# Tuning a minibinder against a DUF1844 protein

The target is a DUF1844 domain-containing protein from the PVC group of bacteria, possibly a single domain of it.

Target sequence: MPEASFSFFVTTLAMQATIALGDVPEPQTNKSQENLPQAKFIVDTLGMLQEKTKGNLTQEEAALIEGVLYELRMSYVQKTGGKK

Starting binder, 69 residues: MSKKEKRQERAAAKILRRFGKAAKESGSPDALEEVLSWLSDYAKIFPDSKEIQELYDEEVEVLEEKKSQ

A model of the two together, with the target as the first chain:
Amino acid sequence: MPEASFSFFVTTLAMQATIALGDVPEPQTNKSQENLPQAKFIVDTLGMLQEKTKGNLTQEEAALIEGVLYELRMSYVQKTGGKK
Amino acid sequence: MSKKEKRQERAAAKILRRFGKAAKESGSPDALEEVLSWLSDYAKIFPDSKEIQELYDEEVEVLEEKKSQ
Repeated sequence: MPEASFSFFVTTLAMQATIALGDVPEPQTNKSQENLPQAKFIVDTLGMLQEKTKGNLTQEEAALIEGVLYELRMSYVQKTGGKK
Repeated sequence: MSKKEKRQERAAAKILRRFGKAAKESGSPDALEEVLSWLSDYAKIFPDSKEIQELYDEEVEVLEEKKSQ
């Protein structure tokens, strides 16, 4: 049983969001498809986690979720044209 | 690889590196095995990716050390 880890949980969600954005192929089918509603849900979930954990993260944990959110949000904006 | 495939390979390698680092820091054999499964799948998709293969080999070594403890 995996030990609970903030970093592992965050990167698990980030992988799922990256797939949903179509930025990497689905690993089992090798097909890339966008599911933007799912991507938005995962990105918003990560944002909620960042806010609820503010002030309680190690420096490394804070840098990880900040970097992941920046990259995922940039990709989402590009896929939606900045609106929608 | 095409330009699109190379971009996707870099994106996969980047997130897989983060994933592998987090699993290694957790110290959990189950987390390490999960990351190895992801690495194995993406190594099949990007068979020429030296970075993904290196990440896989590194994670196998860590997992074997944890199983011997």

The site centres on a target helix bearing Phe8, Thr11, Thr12 and Met15. Around it lie the target's N-terminal segment, a loop from Gly22 to Ser32, and a helical face with Glu60, Leu64 and Glu71. The binder meets this surface with two helices.

All structures and outcomes here are computed, and none is measured. Each trial changes the parent, meaning the best binder so far.

## Helix 1 and the target's helices

Trial 1 makes L16I and F19R in binder helix 1. Leu16 rests on target Met15, and Phe19 covers target Phe8, Thr11, Thr12 and Met15. Relative to the parent, the variant is predicted to reduce binding greatly and is dropped. Ile16 only grazes Met15, while Arg19 hydrogen-bonds to both threonines and the Phe8 backbone. Those bonds may not repay burying a charge, though either change could be responsible.

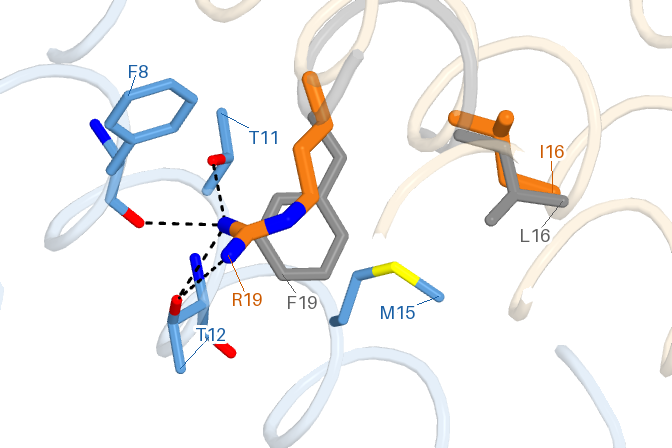
F19R and L16I beside target Phe8, Thr11, Thr12 and Met15, with old side chains gray, new ones orange and target residues blue. Only one of the repeated predictions is pictured each time, with dashes for its possible hydrogen bonds; the text follows the consensus of the predictions, so the two can differ.

Trial 2 pairs L16V, at the same Met15 contact, with E25R, replacing a helix 1 glutamate near the like-charged target Glu60. With both, the binder is expected to bind far less tightly, so the parent stays. Neither new side chain makes much contact, and binder Arg18, Phe19 and Tyr42 lose some packing. The shorter, β-branched valine may loosen the interface more than relieving the repulsion helps.

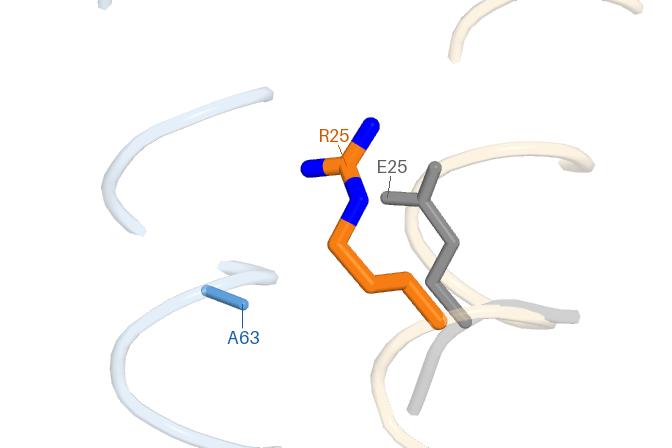
E25R near target Ala63, with the old binder overlaid on the new pose.

## Helix 2, from target Phe8 to the loop

Trial 3 is A31E, at a helix 2 alanine that touches target Phe8. The change leaves predicted binding basically where it was and is not kept. Glu31 still lies against the ring, presumably through its methylene groups, and added packing by binder Ile15 and Val35 brings no evident benefit.

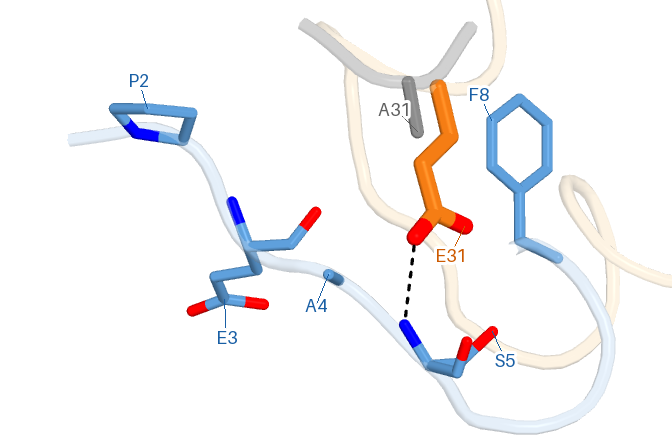
A31E with target Pro2, Glu3, Ala4, Ser5 and Phe8.

Trial 4 is Y42F in helix 2. Tyr42 sits against target Met15, Val24, Pro25 and Pro27 and hydrogen-bonds to the Pro25 backbone. As a result of Y42F, computed affinity decreases, and tyrosine stays. Phe42 keeps the same packing partners but lacks the hydroxyl, so the lost hydrogen bond is the likely cause.

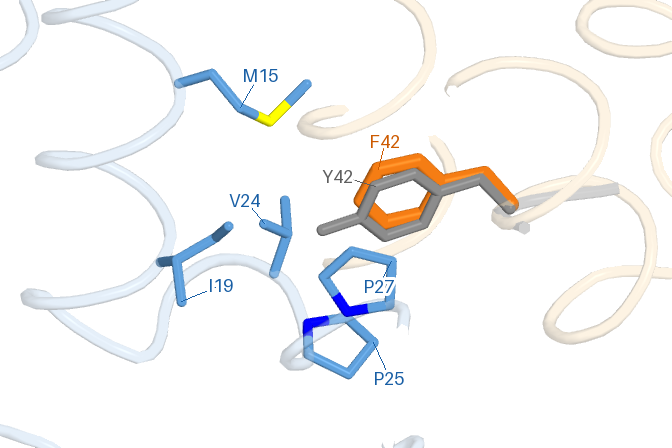
Y42F among target Met15, Ile19, Val24, Pro25 and Pro27.

## The centre and its borders

Trial 5 makes F19M alone, replacing the ring that spans target Phe8 to Met15. Following this change, the modelled complex shows improved binding, and the variant becomes the parent. Met19 touches only target Thr11 and Met15, but binder Gln8 gains target Asp23 and Val24, and binder Val35 gains Phe8. A flexible, nonpolar side chain may let both helices settle better.

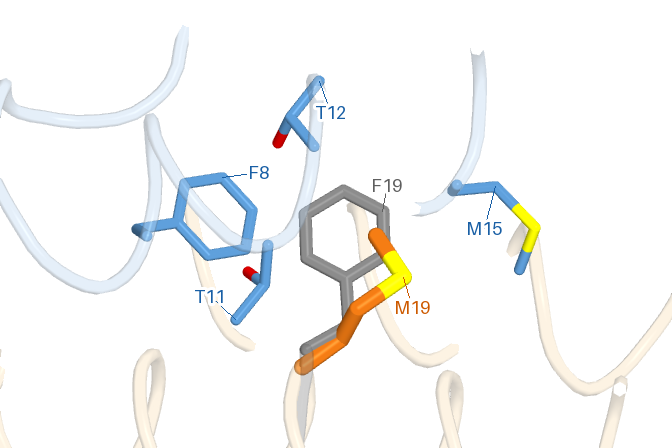
F19M facing target Phe8, Thr11, Thr12 and Met15.

Trial 6 is V35E, at the helix 2 valine now touching target Phe8. This does essentially nothing to predicted binding and is set aside. Glu35 scarcely reaches the ring, while binder Met19 picks up target Thr12. The valine contact appears dispensable.

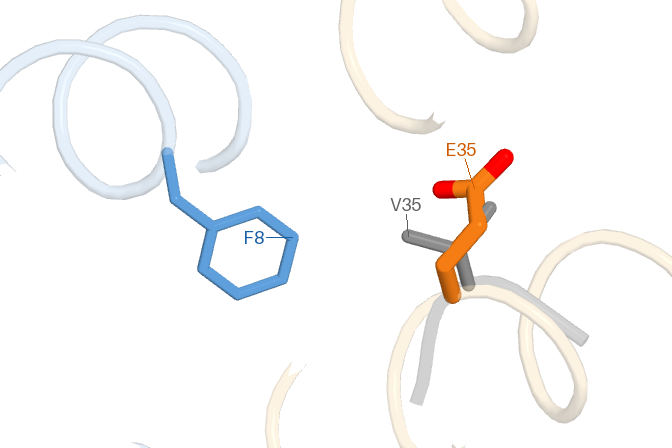
V35E next to target Phe8.

Trial 7 combines R18K and D41A. Arg18, in helix 1, touches target Leu64 and forms a salt bridge with Glu71; Asp41, in helix 2, touches target Pro27. The binder is expected to bind about as tightly, and the parent stands. Lys18 loses the bridge and Ala41 keeps the proline contact, suggesting that neither original side chain is essential.

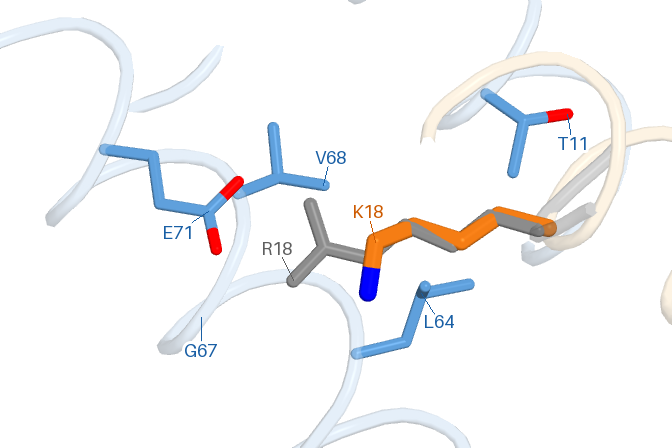
R18K with target Thr11, Leu64, Gly67, Val68 and Glu71.

Trial 8 makes A12P and M19K in helix 1, where Ala12 meets target Val24 and Met19 meets target Thr11 and Met15. The pair pushes predicted binding sharply downward and is discarded. The binder can no longer be placed reliably, so there are no contacts to interpret. Proline may disrupt the helix, lysine may bury a charge, or both.

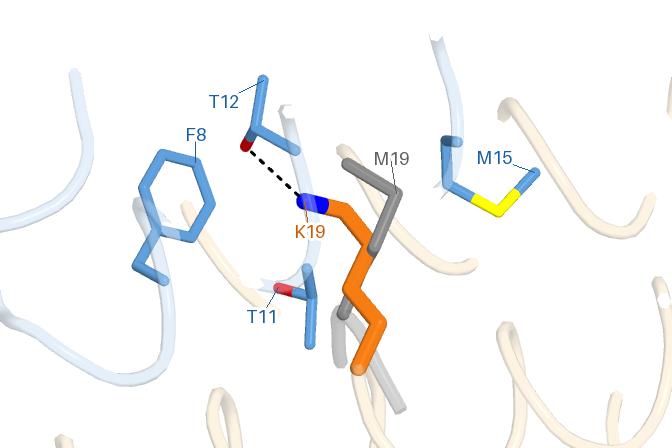
M19K with target Phe8, Thr11, Thr12 and Met15.

Trial 9 makes Q8Y and L16F in helix 1. Gln8 lies along target Asp23 to Pro25, hydrogen-bonding to Ser32 and the Gly22 backbone; Leu16 touches target Met15. Computed affinity falls steeply as a result, and neither change is kept. Tyr8 retains the Ser32 bond but not the one to Gly22. Phe16 still meets Met15, while binder Ala12, Met19 and Trp38 lose contacts, so the larger rings may be displacing their neighbours.

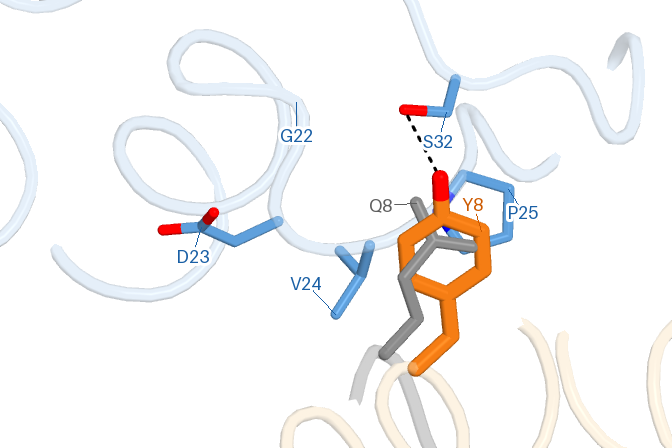
Q8Y along target Gly22, Asp23, Val24, Pro25 and Ser32.

Trial 10 pairs L16Y with A31S, at residues touching target Met15 and Phe8 respectively. Following these changes, the modelled complex shows severely impaired binding, and the parent stays. Both contacts persist, but binder Gln8 loses its bond to target Gly22, and binder Ala12 and Trp38 come away from target Val24 and Ile19. Bulk at position 16 is a plausible cause, although Ser31 cannot be excluded.

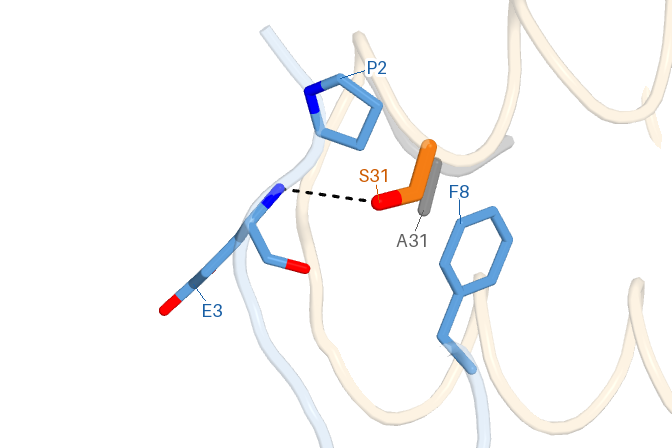
A31S near target Pro2, Glu3 and Phe8.

## The flanks of the site

Trial 11 is E34I, at a helix 2 glutamate lying on target Pro2 and Phe8. Its predicted effect on binding is negligible, and it is not carried forward. Ile34 has the same partners, so this position seems indifferent to losing its charge.

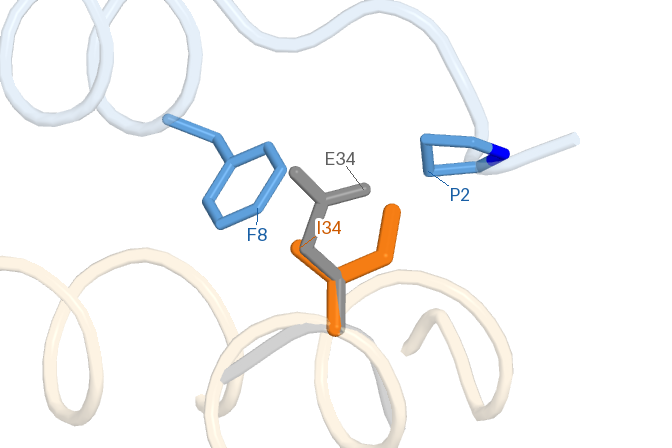
E34I beside target Pro2 and Phe8.

Trial 12 makes K14E and R18K, replacing both helix 1 residues that form salt bridges with target Glu71. With these, the binder is expected to bind roughly as tightly, leaving the parent in place. Glu14 has no stable contact, and Lys18 touches only target Leu64. The lost bridges probably contribute little, perhaps because water competes for the charges.

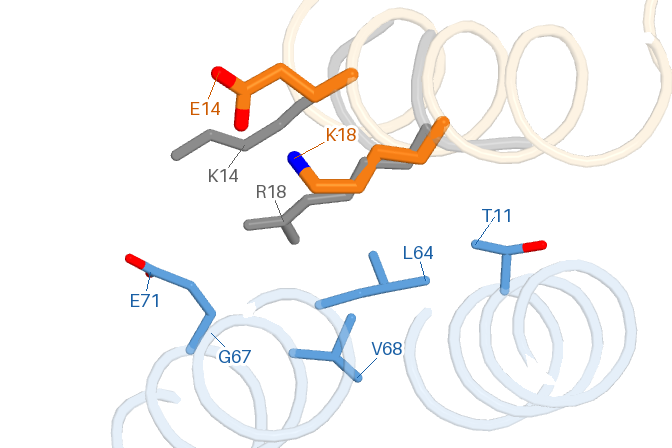
K14E and R18K with target Thr11, Leu64, Gly67, Val68 and Glu71.

Trial 13 makes Y42T and I45Q in helix 2. Tyr42 spans target Met15 and the loop, and Ile45 touches target Pro25, Pro27 and Asn30. The changes drive predicted binding far down and are dropped. No dependable binding arrangement emerges. A likely explanation is that these polar side chains cannot cover the loop's prolines, though their effects are not separated.

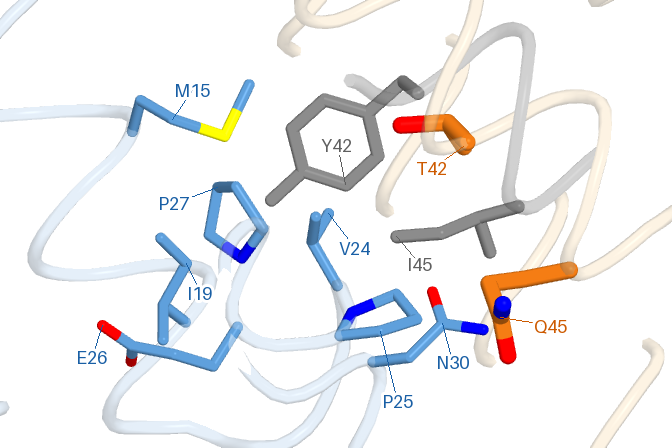
Y42T and I45Q with target Met15, Ile19, Val24 to Pro27, and Asn30.

Trial 14 is R18Y, at the arginine contacting target Leu64 and Glu71. Computed affinity holds, and the parent is retained. Tyr18 keeps the leucine contact without the salt bridge, and binder Met19 shifts from target Met15 toward Phe8 and Thr12. Again the bridge looks optional.

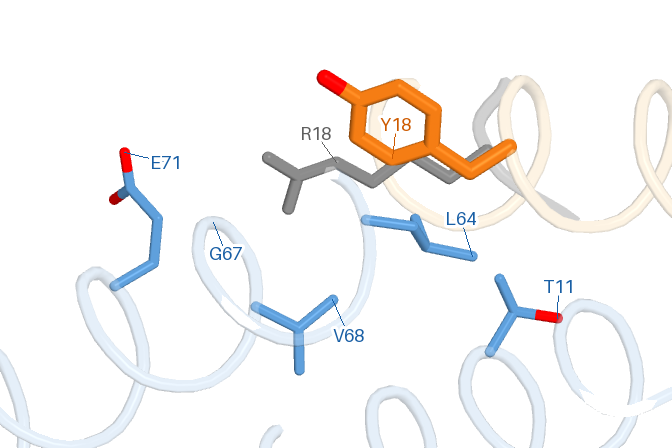
R18Y with target Thr11, Leu64, Gly67, Val68 and Glu71.

Trial 15 makes A11L and A12I in helix 1. Ala11 only brushes target Asp23 and Val24, while Ala12 rests on Val24. Afterwards the modelled complex shows essentially unchanged binding, so both alanines stay. Leu11 reaches target Thr18 and Val24, and Ile12 keeps Val24. Binder Gln8 loses target Gly22 and Asp23, which may cancel the added packing.

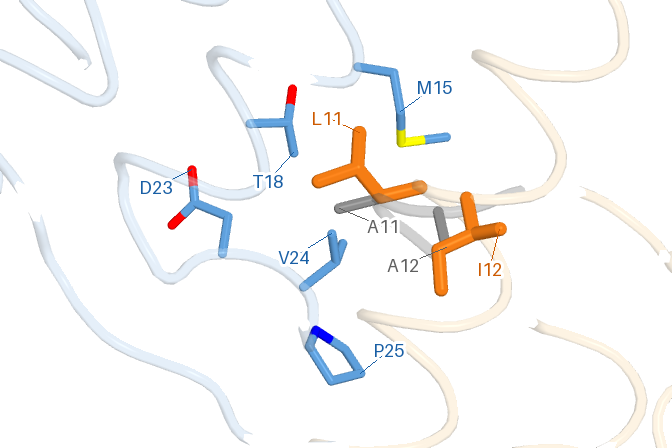
A11L and A12I near target Met15, Thr18, Asp23, Val24 and Pro25.

Trial 16 combines A31E and V35A, at helix 2 residues that both touch target Phe8. Relative to the parent, the variant is predicted to improve binding and is adopted. Glu31 contacts target Ala4 and Phe8 and hydrogen-bonds to the backbone and side chain of Ser5. Ala35 hardly reaches Phe8, and binder Met19 trades target Met15 for Phe8 and Thr12. A31E alone was neutral on the starting design, so its new bonds may depend on the smaller Ala35, on Met19, or on both.

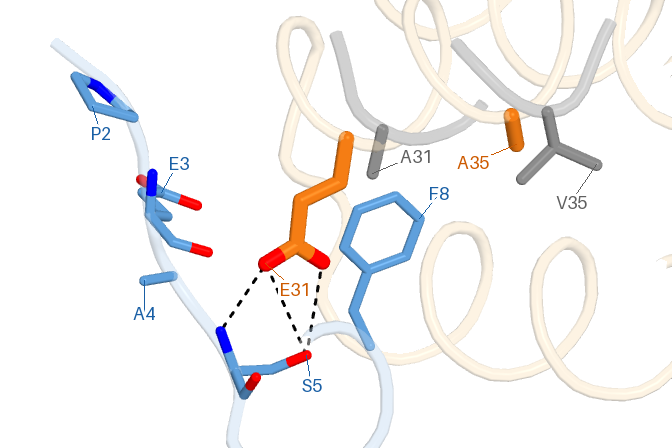
A31E and V35A with target Pro2, Glu3, Ala4, Ser5 and Phe8.

## The whole interface

The best design carries F19M, A31E and V35A and is predicted to bind far better than the start.

Final sequence: MSKKEKRQERAAAKILRRMGKAAKESGSPDELEEALSWLSDYAKIFPDSKEIQELYDEEVEVLEEKKSQ

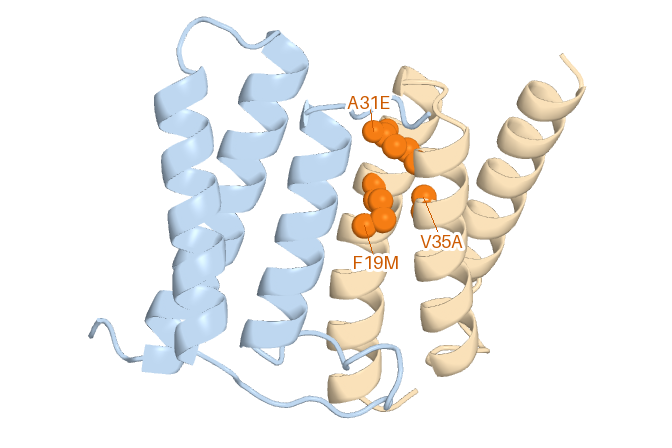
The final complex, with the target pale blue, the binder pale orange, and the F19M, A31E and V35A side chains as orange spheres.

The predictions favor nonpolar cover for the target's central helix, with methionine preferred to phenylalanine at binder position 19. Leu16 seems worth keeping: every variant replacing it fares much worse, although each carries another change. At the target loop, they favor binder Tyr42 with its hydroxyl and, less certainly, Gln8 and a hydrophobic Ile45. Near the target's N terminus, they favor a hydrogen-bonding Glu31 together with a small Ala35.

Binder positions 11, 14, 18, 34 and 41 tolerate the changes tried, and the salt bridges to target Glu71 appear expendable. On the evidence of paired changes, the predictions argue against positive charge at 19, proline at 12, aromatic or β-branched residues at 16, and polar replacements for Tyr42 and Ile45.